# Antibody Fv replacements against an antitoxin

The target was an antitoxin: MAIVVNDKIMHGEPIIKGTRVPVKIVLGSLAGGMTYDEVIEEYEVTFQDILACLEFAAKQIAEEEIHILSE

The starting design was an antibody Fv: VH: EVQLVESGGGLVQPGGSLRLSCAASGFTFSNKEMNWVRQAPGKGLEWVGQITMKANGYTTHYAESVKGRFTISRDDSKNSLYLQMNSLKTEDTAVYYCARFSINSGYFDYWGQGTTVTVSS VL: DIVMTQTPLSLSVTPGQPASISCKSSQSFSDDIAKLVLNWVLQKPGQSPQRLIYEVSKLDSGVPDRFSGSGSGTDFTLKISRVEAEDVGVYYCMQSEDDVTFGQGTKLEIK

The two are predicted to dock like this:
């Protein structure tokens, strides 16, 4: 799994496996206007790590949309 | 050049309040997690707490010894970190350091010179 | 909370001789980040703390190669192969898995 969640690490934030970098920091930085290259340089992650963060978020959105419709 | 400059320390009575500031320069402050670390006279380092950056929702975490009494905040437009200390105890007497956290490496890469807080009757 | 225990708490060394400082954690760190969370900090007399070693064994920029860090599980070690006068100060181990905790510090003095 490219993204890991452990309640003993980084206060339970989803992180990129093998790093201390939360998914939220990657996605929040992009949303704030950082480029992929800037995120890679700032947090020492790979382009594939960024894609893993995006995939994780997309899957979360799909699951949440299903819950919203059923309510 | 990265600089962190603490201010606002002083003498205060037990039960009182004090607000510390840390002025940051030489880096993109809004991208960094910031922390407070303190050192009681003749004692070792003790982590006080942290505040994350905007990208991580400005969340805060505190050492158990200060939880409920201290509040960390930041103002990215002023490149400033704050520590609001309430219900102060004599045990809070210390030099308070502002420290920048490197999230990918898990350590404090820059420290300020500290500001002294003395809590005594 | 993870407790970090350093030994010795004080060390007096003849210049040119080796020094070794032990740091033990009360729990093993999670396998996912175990090498990423153990660091060493130096506080020289009258100065603010400064980074020395990060990620167990990586030296900060400008740190002489006579310093080394090692360890795994709960047991970590900082070594100075040949102590010099500029090495005096208090050495702290620290962990950052979740919240941050420091060891008690080890004061290094020149004999």
């Amino acid at each position: 799994m490219a993204i890991v969640v452990n309640d003993k690490i980084m206060h339970g934030e989803p992180i990129i496996k093998g790093t201390r970098v939360p998914v939220k920091i990657v996605l929040g930085s992009l949303a704030g206007g950082m480029t992929y290259d800037e995120v890679i340089e700032e947090y020492e992650v790979t382009f594939q790590d960024i894609l893993a963060c995006l995939e994780f978020a997309a899957k979360q959105i799909a699951e949440e949309e299903i819950h919203i419709l059923s309510e | 050049e990265v600089q962190l400059v603490e201010s606002g320390g002083g003498l205060v009575q037990p039960g009182g309040s004090l607000r510390l500031s840390c002025a940051a320069s030489g880096f993109t402050f809004s991208n960094k997690e910031m922390n407070w670390v303190r050192q009681a006279p003749g004692k070792g380092l003790e982590w006080v707490g942290q505040i994350t950056m905007k990208a991580n929702g400005y969340t805060t975490h505190y050492a158990e010894s200060v939880k409920g009494r201290f509040t960390i905040s930041r103002d990215d437009s002023k490149n400033s970190l704050y520590l609001q200390m309430n219900s102060l105890k004599t045990e809070d007497t210390a030099v308070y350091y502002c420290a920048r956290f490197s999230i990918n490496s898990g350590y404090f890469d820059y420290w300020g010179q500290g500001t002294t807080v003395t809590v005594s009757s | 909370d993870i407790v970090m225990t350093q030994t010795p708490l004080s060390l007096s060394v003849t210049p040119g001789q080796p020094a070794s400082i032990s740091c033990k954690s009360s729990q093993s760190f999670s396998d996912d980040i175990a090498k990423l969370v153990l660091n060493w900090v130096l506080q020289k007399p009258g100065q603010s703390p400064q980074r020395l070693i990060y990620e167990v064994s990586k030296l900060d920029s400008g740190v002489p190669d006579r310093f080394s860090g090692s360890g795994s599980g709960t047991d970590f070690t900082l070594k100075i192969s040949r102590v010099e006068a500029e090495d005096v100060g208090v050495y702290y181990c620290m962990q950052s898995e979740d919240d941050v905790t420091f060891g008690q510090g080890t004061k290094l003095e020149i004999k």

All structures and outcomes were computed, and none was measured experimentally. Numbering runs sequentially along each chain. Binder residues are marked VH or VL, and unmarked residues are the target's.

At the start, VH Ile103 in CDR-H3 nestled among Met10, Pro22, Ile25 and Tyr43, its backbone hydrogen-bonding to Arg20. VH Phe101, VL Leu36 and VL Ser96 also met Arg20. VH Lys32 formed a salt bridge with Glu42, VH Asn104 bonded to Glu44, and CDR-H2 covered the helix around Ile25. CDR-L3 followed the target loop from Lys8 to His11. This design was the first incumbent.

## Mutant 1

The VH Ser105→His + VL Ser30→Pro + VL Ser96→Thr variant showed reduced predicted binding. VH His105 gained a hydrogen bond to Glu44, and VL Thr96 kept the backbone bond to Arg20. However, VL positions 30 and 97 both lost touch with Ile9, which may have outweighed the gain.

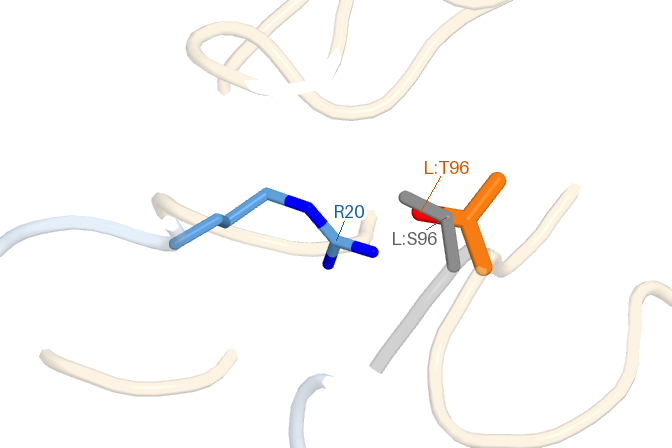
VL Ser96→Thr beside Arg20, with the old side chain gray, the new one orange and the target blue. In every panel, a dashed line is a polar contact in that particular model; some don't hold up in repeat predictions, and the text doesn't count them.

## Mutant 2

Predicted affinity after VH Ser102→Lys + VL Ser30→Pro + VL Asp99→Leu stood below the incumbent's. VH Lys102 made a salt bridge with Glu44, but the nonpolar VL Leu99 gave up aspartate's hydrogen bond to His11. Neighbouring VL Asp98 also lost part of its hold on that histidine.

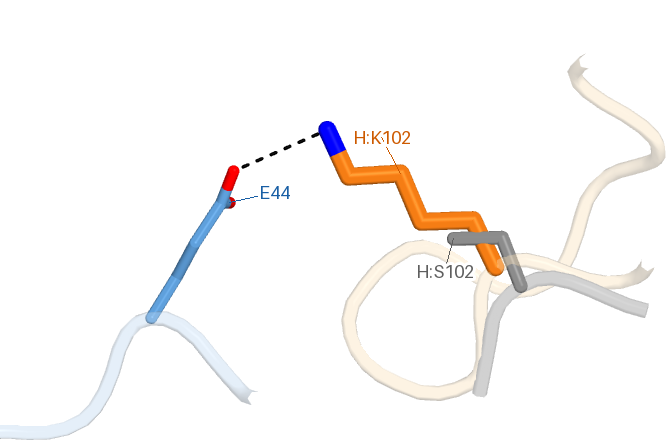
VH Ser102→Lys beside Glu44.

## Mutant 3

Carrying VH Lys32→Asn + VH Phe101→Trp + VL Glu97→Arg, the binder was expected to attach far less firmly. Neutral VH Asn32 forfeited the Glu42 salt bridge, VH Trp101 only grazed Arg20, and VH Ile103 lost its bond to that arginine. VL Arg97 preserved glutamate's contacts, so the VH losses seemed the likelier cause.

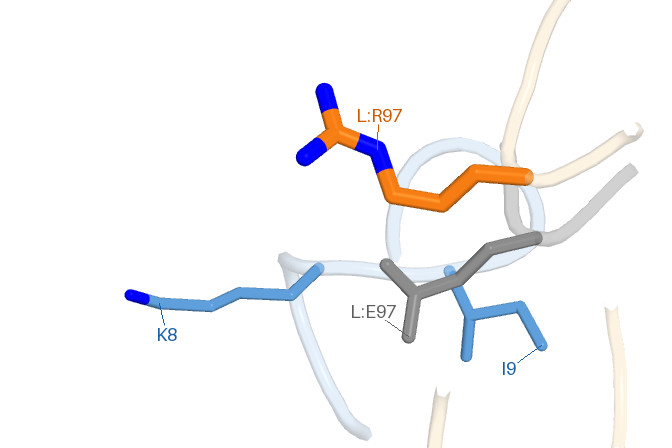
VL Glu97→Arg with Lys8 and Ile9.

## Mutant 4

Adding VL Ser96→Met + VL Asp98→Glu was predicted to make binding much weaker. VL Glu98 left His11 for Lys8. VL Met96 retained its backbone bond to Arg20, but VH Ile103 lost its own, suggesting that the longer CDR-L3 side chains disturbed the fit of both chains.

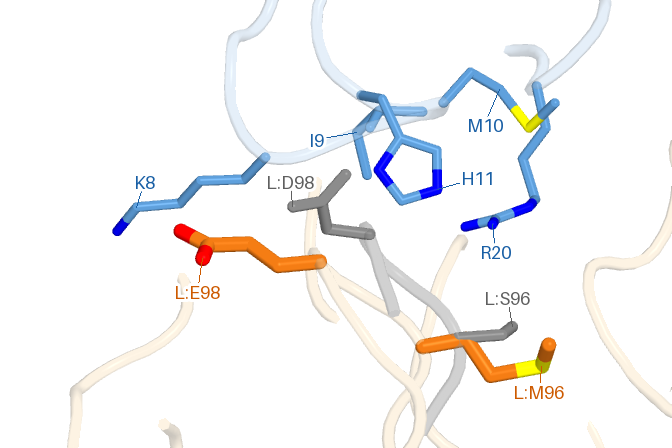
VL Ser96→Met + VL Asp98→Glu with Lys8 to His11 and Arg20.

## Mutant 5

Relative to the incumbent, VH Tyr107→Thr + VL Lys35→Leu + VL Val37→Ile sharply lowered computed affinity. The complex could not be modelled reliably. Of the original residues, only VL Val37 even brushed the target, at Arg20, so direct contacts did not explain the drop.

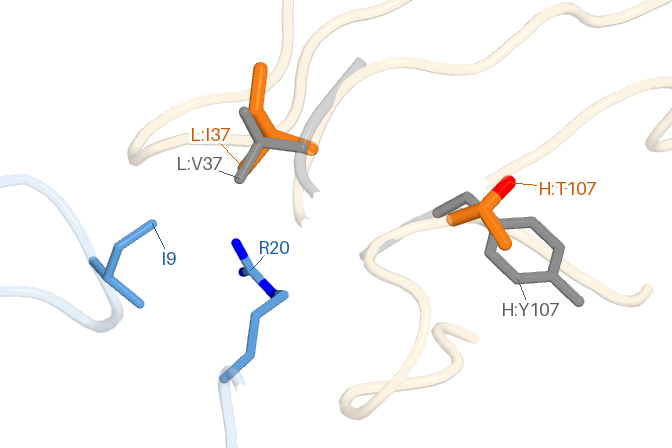
VL Val37→Ile + VH Tyr107→Thr with Ile9 and Arg20.

## Mutant 6

With VH Asn56→Phe + VH Gly106→Glu + VL Ile33→Ser, the association was expected to weaken greatly. No dependable pose emerged. VH Asn56 had rested against Lys24 and Ile25, VH Gly106 near Arg20, and VL Ile33 on Ile9. Crowding or lost hydrophobic packing were possible causes.

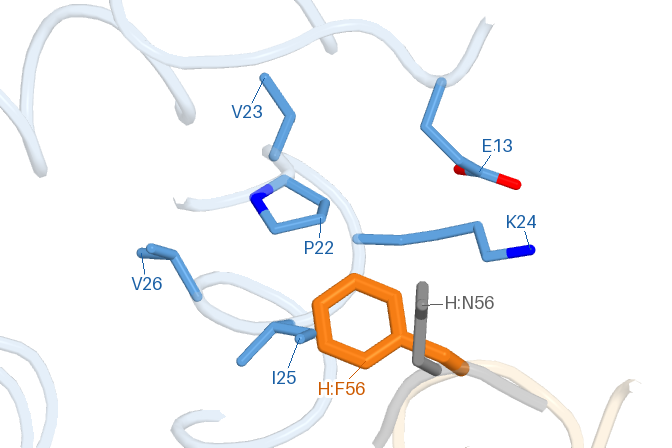
VH Asn56→Phe, laid onto the incumbent's pose, with Pro22 to Val26.

## Mutant 7

The VH Ser105→Ile + VL Ser30→Gly + VL Glu97→Gln variant showed poorer modelled binding. VH Ile105, like serine, only skimmed Arg20. VL Gln97 added a bond to the Lys8 backbone, but neither it nor VL Gly30 held Ile9, and VL Leu36 slipped off Arg20. Lost packing plausibly cost more than the new contacts returned.

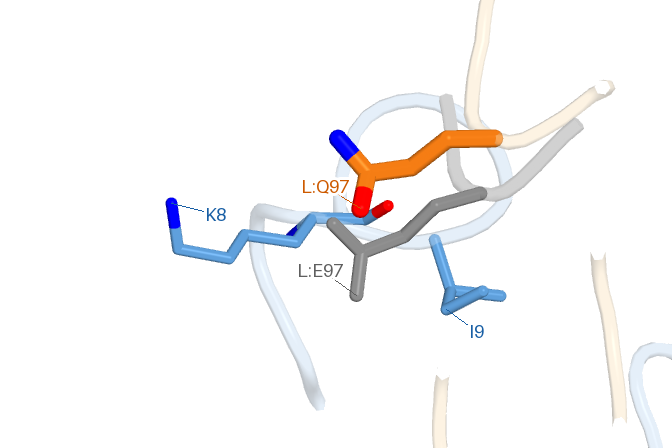
VL Glu97→Gln with Lys8 and Ile9.

## Mutant 8

Computed affinity after VH Lys32→Asn + VH Met53→Trp + VL Asp99→His stood far below the incumbent's. The mutant's placement was uncertain, leaving its contacts unknown. The replacements removed the charge paired with Glu42, added bulk beside Ile25 and altered a partner of His11; any of these could have mattered.

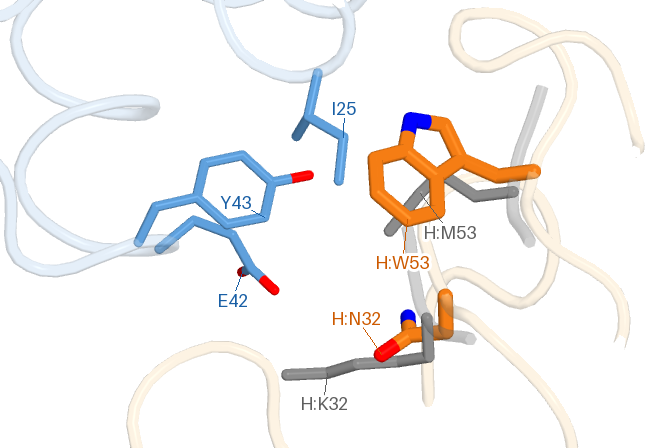
VH Met53→Trp + VH Lys32→Asn, laid onto the incumbent's pose, with Ile25, Glu42 and Tyr43.

## Mutant 9

Carrying VL Ser30→Arg + VL Asp32→Tyr + VL Asp99→Ser, the binder was predicted to hold much less firmly. In CDR-L1, VL Arg30 found no lasting partner and VL Tyr32 scarcely reached Asn6. VL positions 98 and 99 both shed hydrogen bonding to His11, which a new bond from VH His61 apparently could not offset.

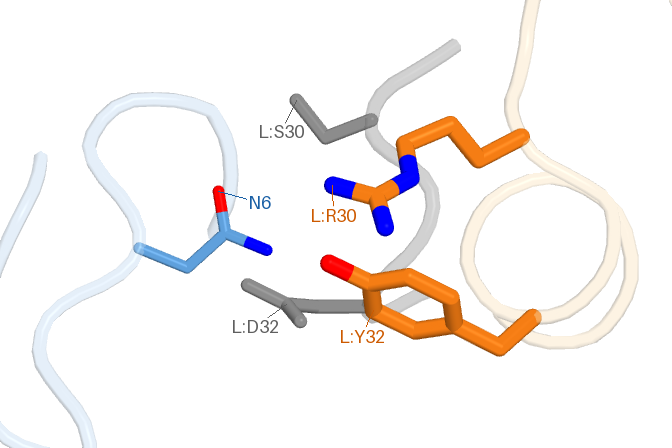
VL Asp32→Tyr + VL Ser30→Arg with Asn6, the old binder laid onto the new pose.

## Mutant 10

Adding VH Asn104→Arg + VL Glu97→Gln made about no difference to predicted binding. VH Arg104 exchanged Tyr43 packing for Thr19 and Val21, and bonded to the backbone of Glu44 instead of its side chain. VL Gln97 kept glutamate's contacts and added a bond to the Lys8 backbone. The trades appeared to balance, and the incumbent stayed.

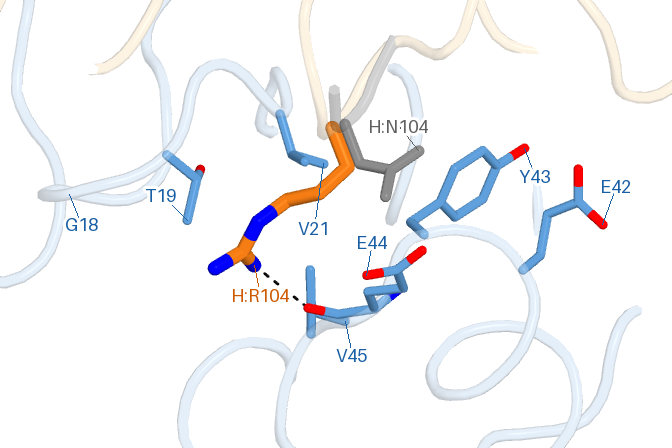
VH Asn104→Arg with Thr19, Val21, Tyr43 and Glu44.

## Mutant 11

Against the incumbent, VH Asn104→Arg + VL Ser30→Pro + VL Asp31→Glu lowered predicted affinity. VH Arg104 sat as in mutant 10, which cast suspicion on the CDR-L1 pair. Neither steadily touched the target, yet VL Asp98 loosened on His11, suggesting an indirect effect.

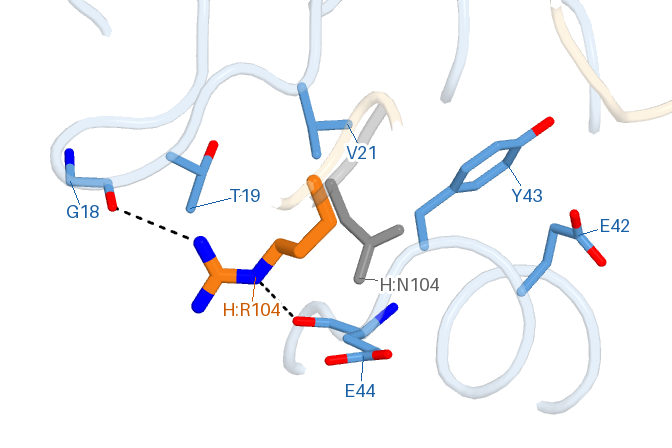
VH Asn104→Arg with Thr19, Val21 and Glu42 to Glu44.

## Mutant 12

With VH Met53→Glu + VL Val37→Ile + VL Glu97→Gly, the association was expected to strengthen. VH Glu53 still lay against Ile25, while the larger VL Ile37 reached hydrophobic Ile9. VL Gly97 surrendered packing on Lys8 and Ile9 but kept the backbone pairing with Met10, and CDR-L1 gained contacts with Asn6 and Lys8. Removing the side chain may have let the loops approach, though no replacement was isolated. All three were carried forward in the new incumbent.

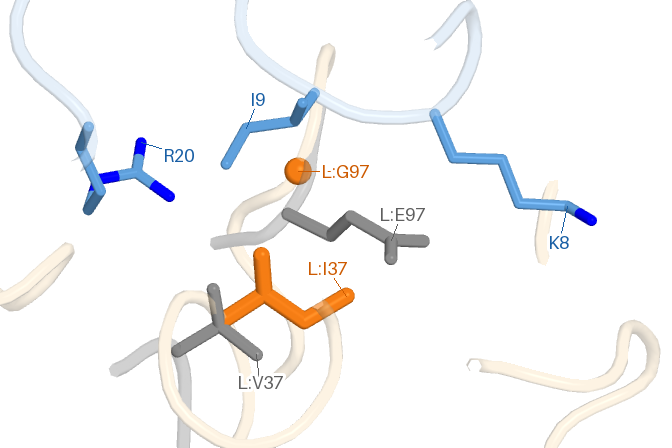
VL Glu97→Gly + VL Val37→Ile with Lys8, Ile9 and Arg20.

## Mutant 13

The VH Ser105→His + VL Asp98→Asn variant showed improved predicted binding. VH His105 bonded to Glu44, as it had in the unsuccessful mutant 1. VL Asp98 already bonded to the backbone from Ile9 to His11; asparagine extended this to Asp7 and also packed against Ile9. Its amide both donates and accepts hydrogen bonds, which probably suited the exposed backbone. Both replacements joined the incumbent, their separate shares unknown.

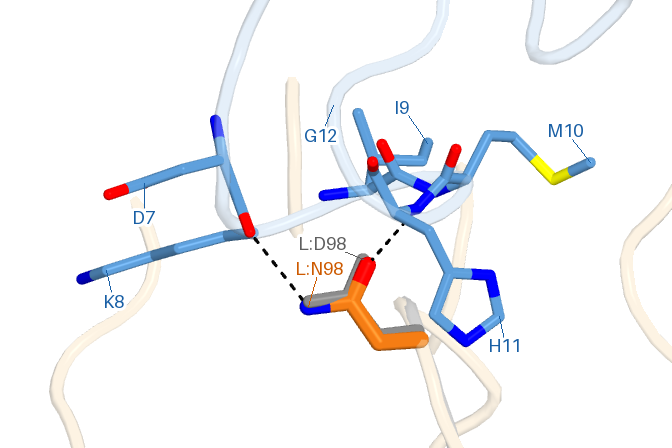
VL Asp98→Asn with Asp7 to Gly12.

## Mutant 14

Modelled affinity after VH Gly106→Glu + VL Ser96→Lys stood far below the incumbent's. VH Glu106 leaned on Arg20, but VL Lys96 brought a potentially repulsive positive charge near it. VH Ile103 lost its hold on Met10, Pro22 and Arg20, consistent with crowding at the centre.

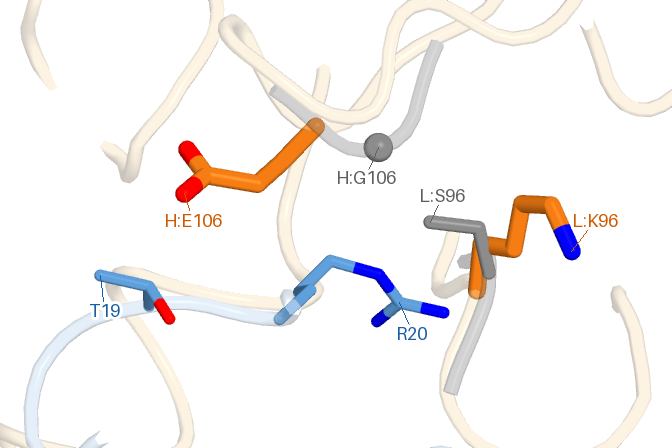
VL Ser96→Lys + VH Gly106→Glu with Thr19 and Arg20.

## Mutant 15

Carrying VH Asn56→Val + VL Gly97→Ser + VL Asn98→Ile, the binder was expected to attach far more loosely. VH Val56 added packing against Lys24, while VL Ser97 traded the Met10 pairing for a bond to the Lys8 backbone. VL Ile98 lacked the amide that had bonded along the target loop, probably a costly loss.

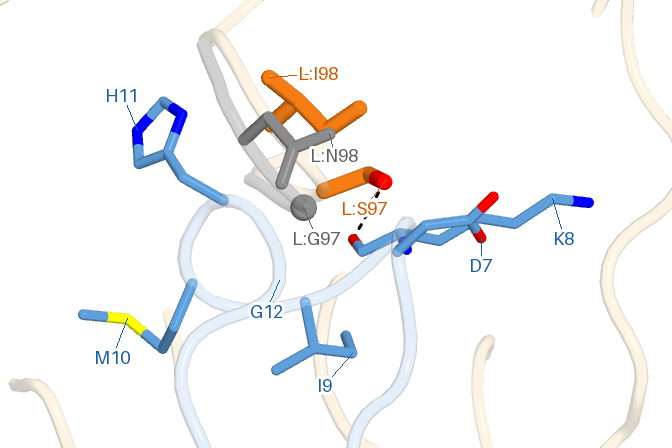
VL Asn98→Ile + VL Gly97→Ser with Asp7 to Gly12.

## Mutant 16

Adding VH Phe101→Arg + VL Leu36→Trp + VL Ser96→Met was predicted to make binding much weaker. VH Arg101 replaced aromatic packing on Arg20 with a like charge, and both VL positions lost their backbone bonds to it. The bonds from VH His105 to Glu44 and VL Gly97 to Met10 also disappeared, suggesting that the disruption spread.

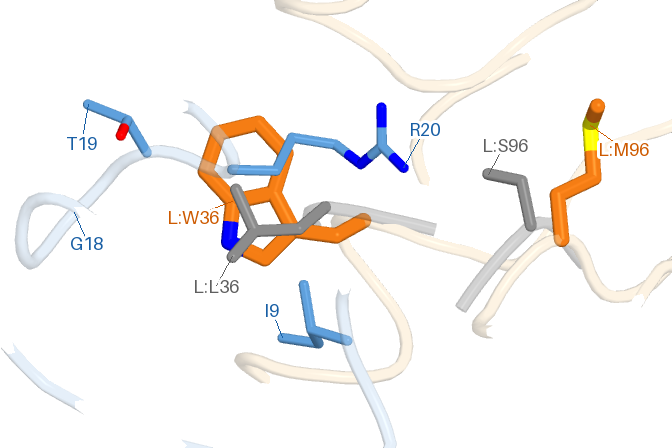
VL Leu36→Trp + VL Ser96→Met with Ile9, Thr19 and Arg20.

## The final design and what the target wants

Mutant 13 was the overall best, with predicted binding far better than the start's. It carried VH Met53→Glu + VH Ser105→His + VL Val37→Ile + VL Glu97→Gly + VL Asp98→Asn, and its interface was modelled with confidence.

Final sequence: VH: EVQLVESGGGLVQPGGSLRLSCAASGFTFSNKEMNWVRQAPGKGLEWVGQITEKANGYTTHYAESVKGRFTISRDDSKNSLYLQMNSLKTEDTAVYYCARFSINHGYFDYWGQGTTVTVSS VL: DIVMTQTPLSLSVTPGQPASISCKSSQSFSDDIAKLILNWVLQKPGQSPQRLIYEVSKLDSGVPDRFSGSGSGTDFTLKISRVEAEDVGVYYCMQSGNDVTFGQGTKLEIK

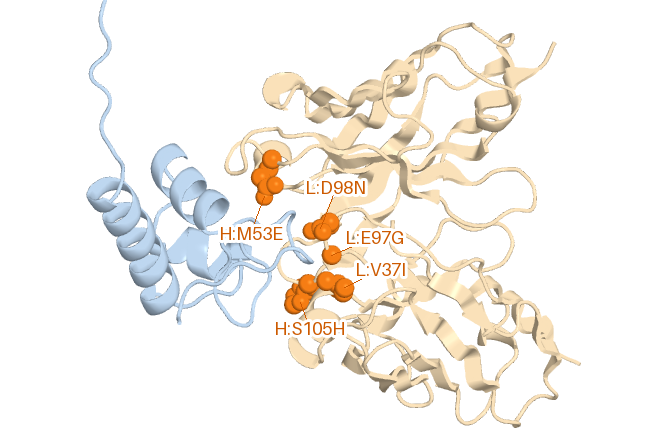
The final complex, with the target pale blue, the binder pale orange and side chains changed from the start as orange spheres.

Because replacements always came in groups, preferences at single positions remained inferences. Along the Asp7 to His11 loop, the predictions favored backbone recognition by a minimal residue at VL 97 and an amide at VL 98, with VL Asp99 bonding to His11 and aliphatic VL Leu36 and VL Ile37 covering Ile9.

At the centre, they favored hydrophobic VH Ile103, with aromatic VH Phe101 and small VL Ser96 and VH Gly106 around Arg20. The acidic patch was best served by positive VH Lys32 at Glu42 and hydrogen-bond donors at VH 104 and 105 facing Glu44.

The predictions disfavored groups of replacements that put bulk or positive charge beside Arg20, or that removed VH Lys32, VL Ser30 or VL Asp99. An added bond to Glu44 did not rescue mutants whose modelled hold on Ile9 or His11 had loosened.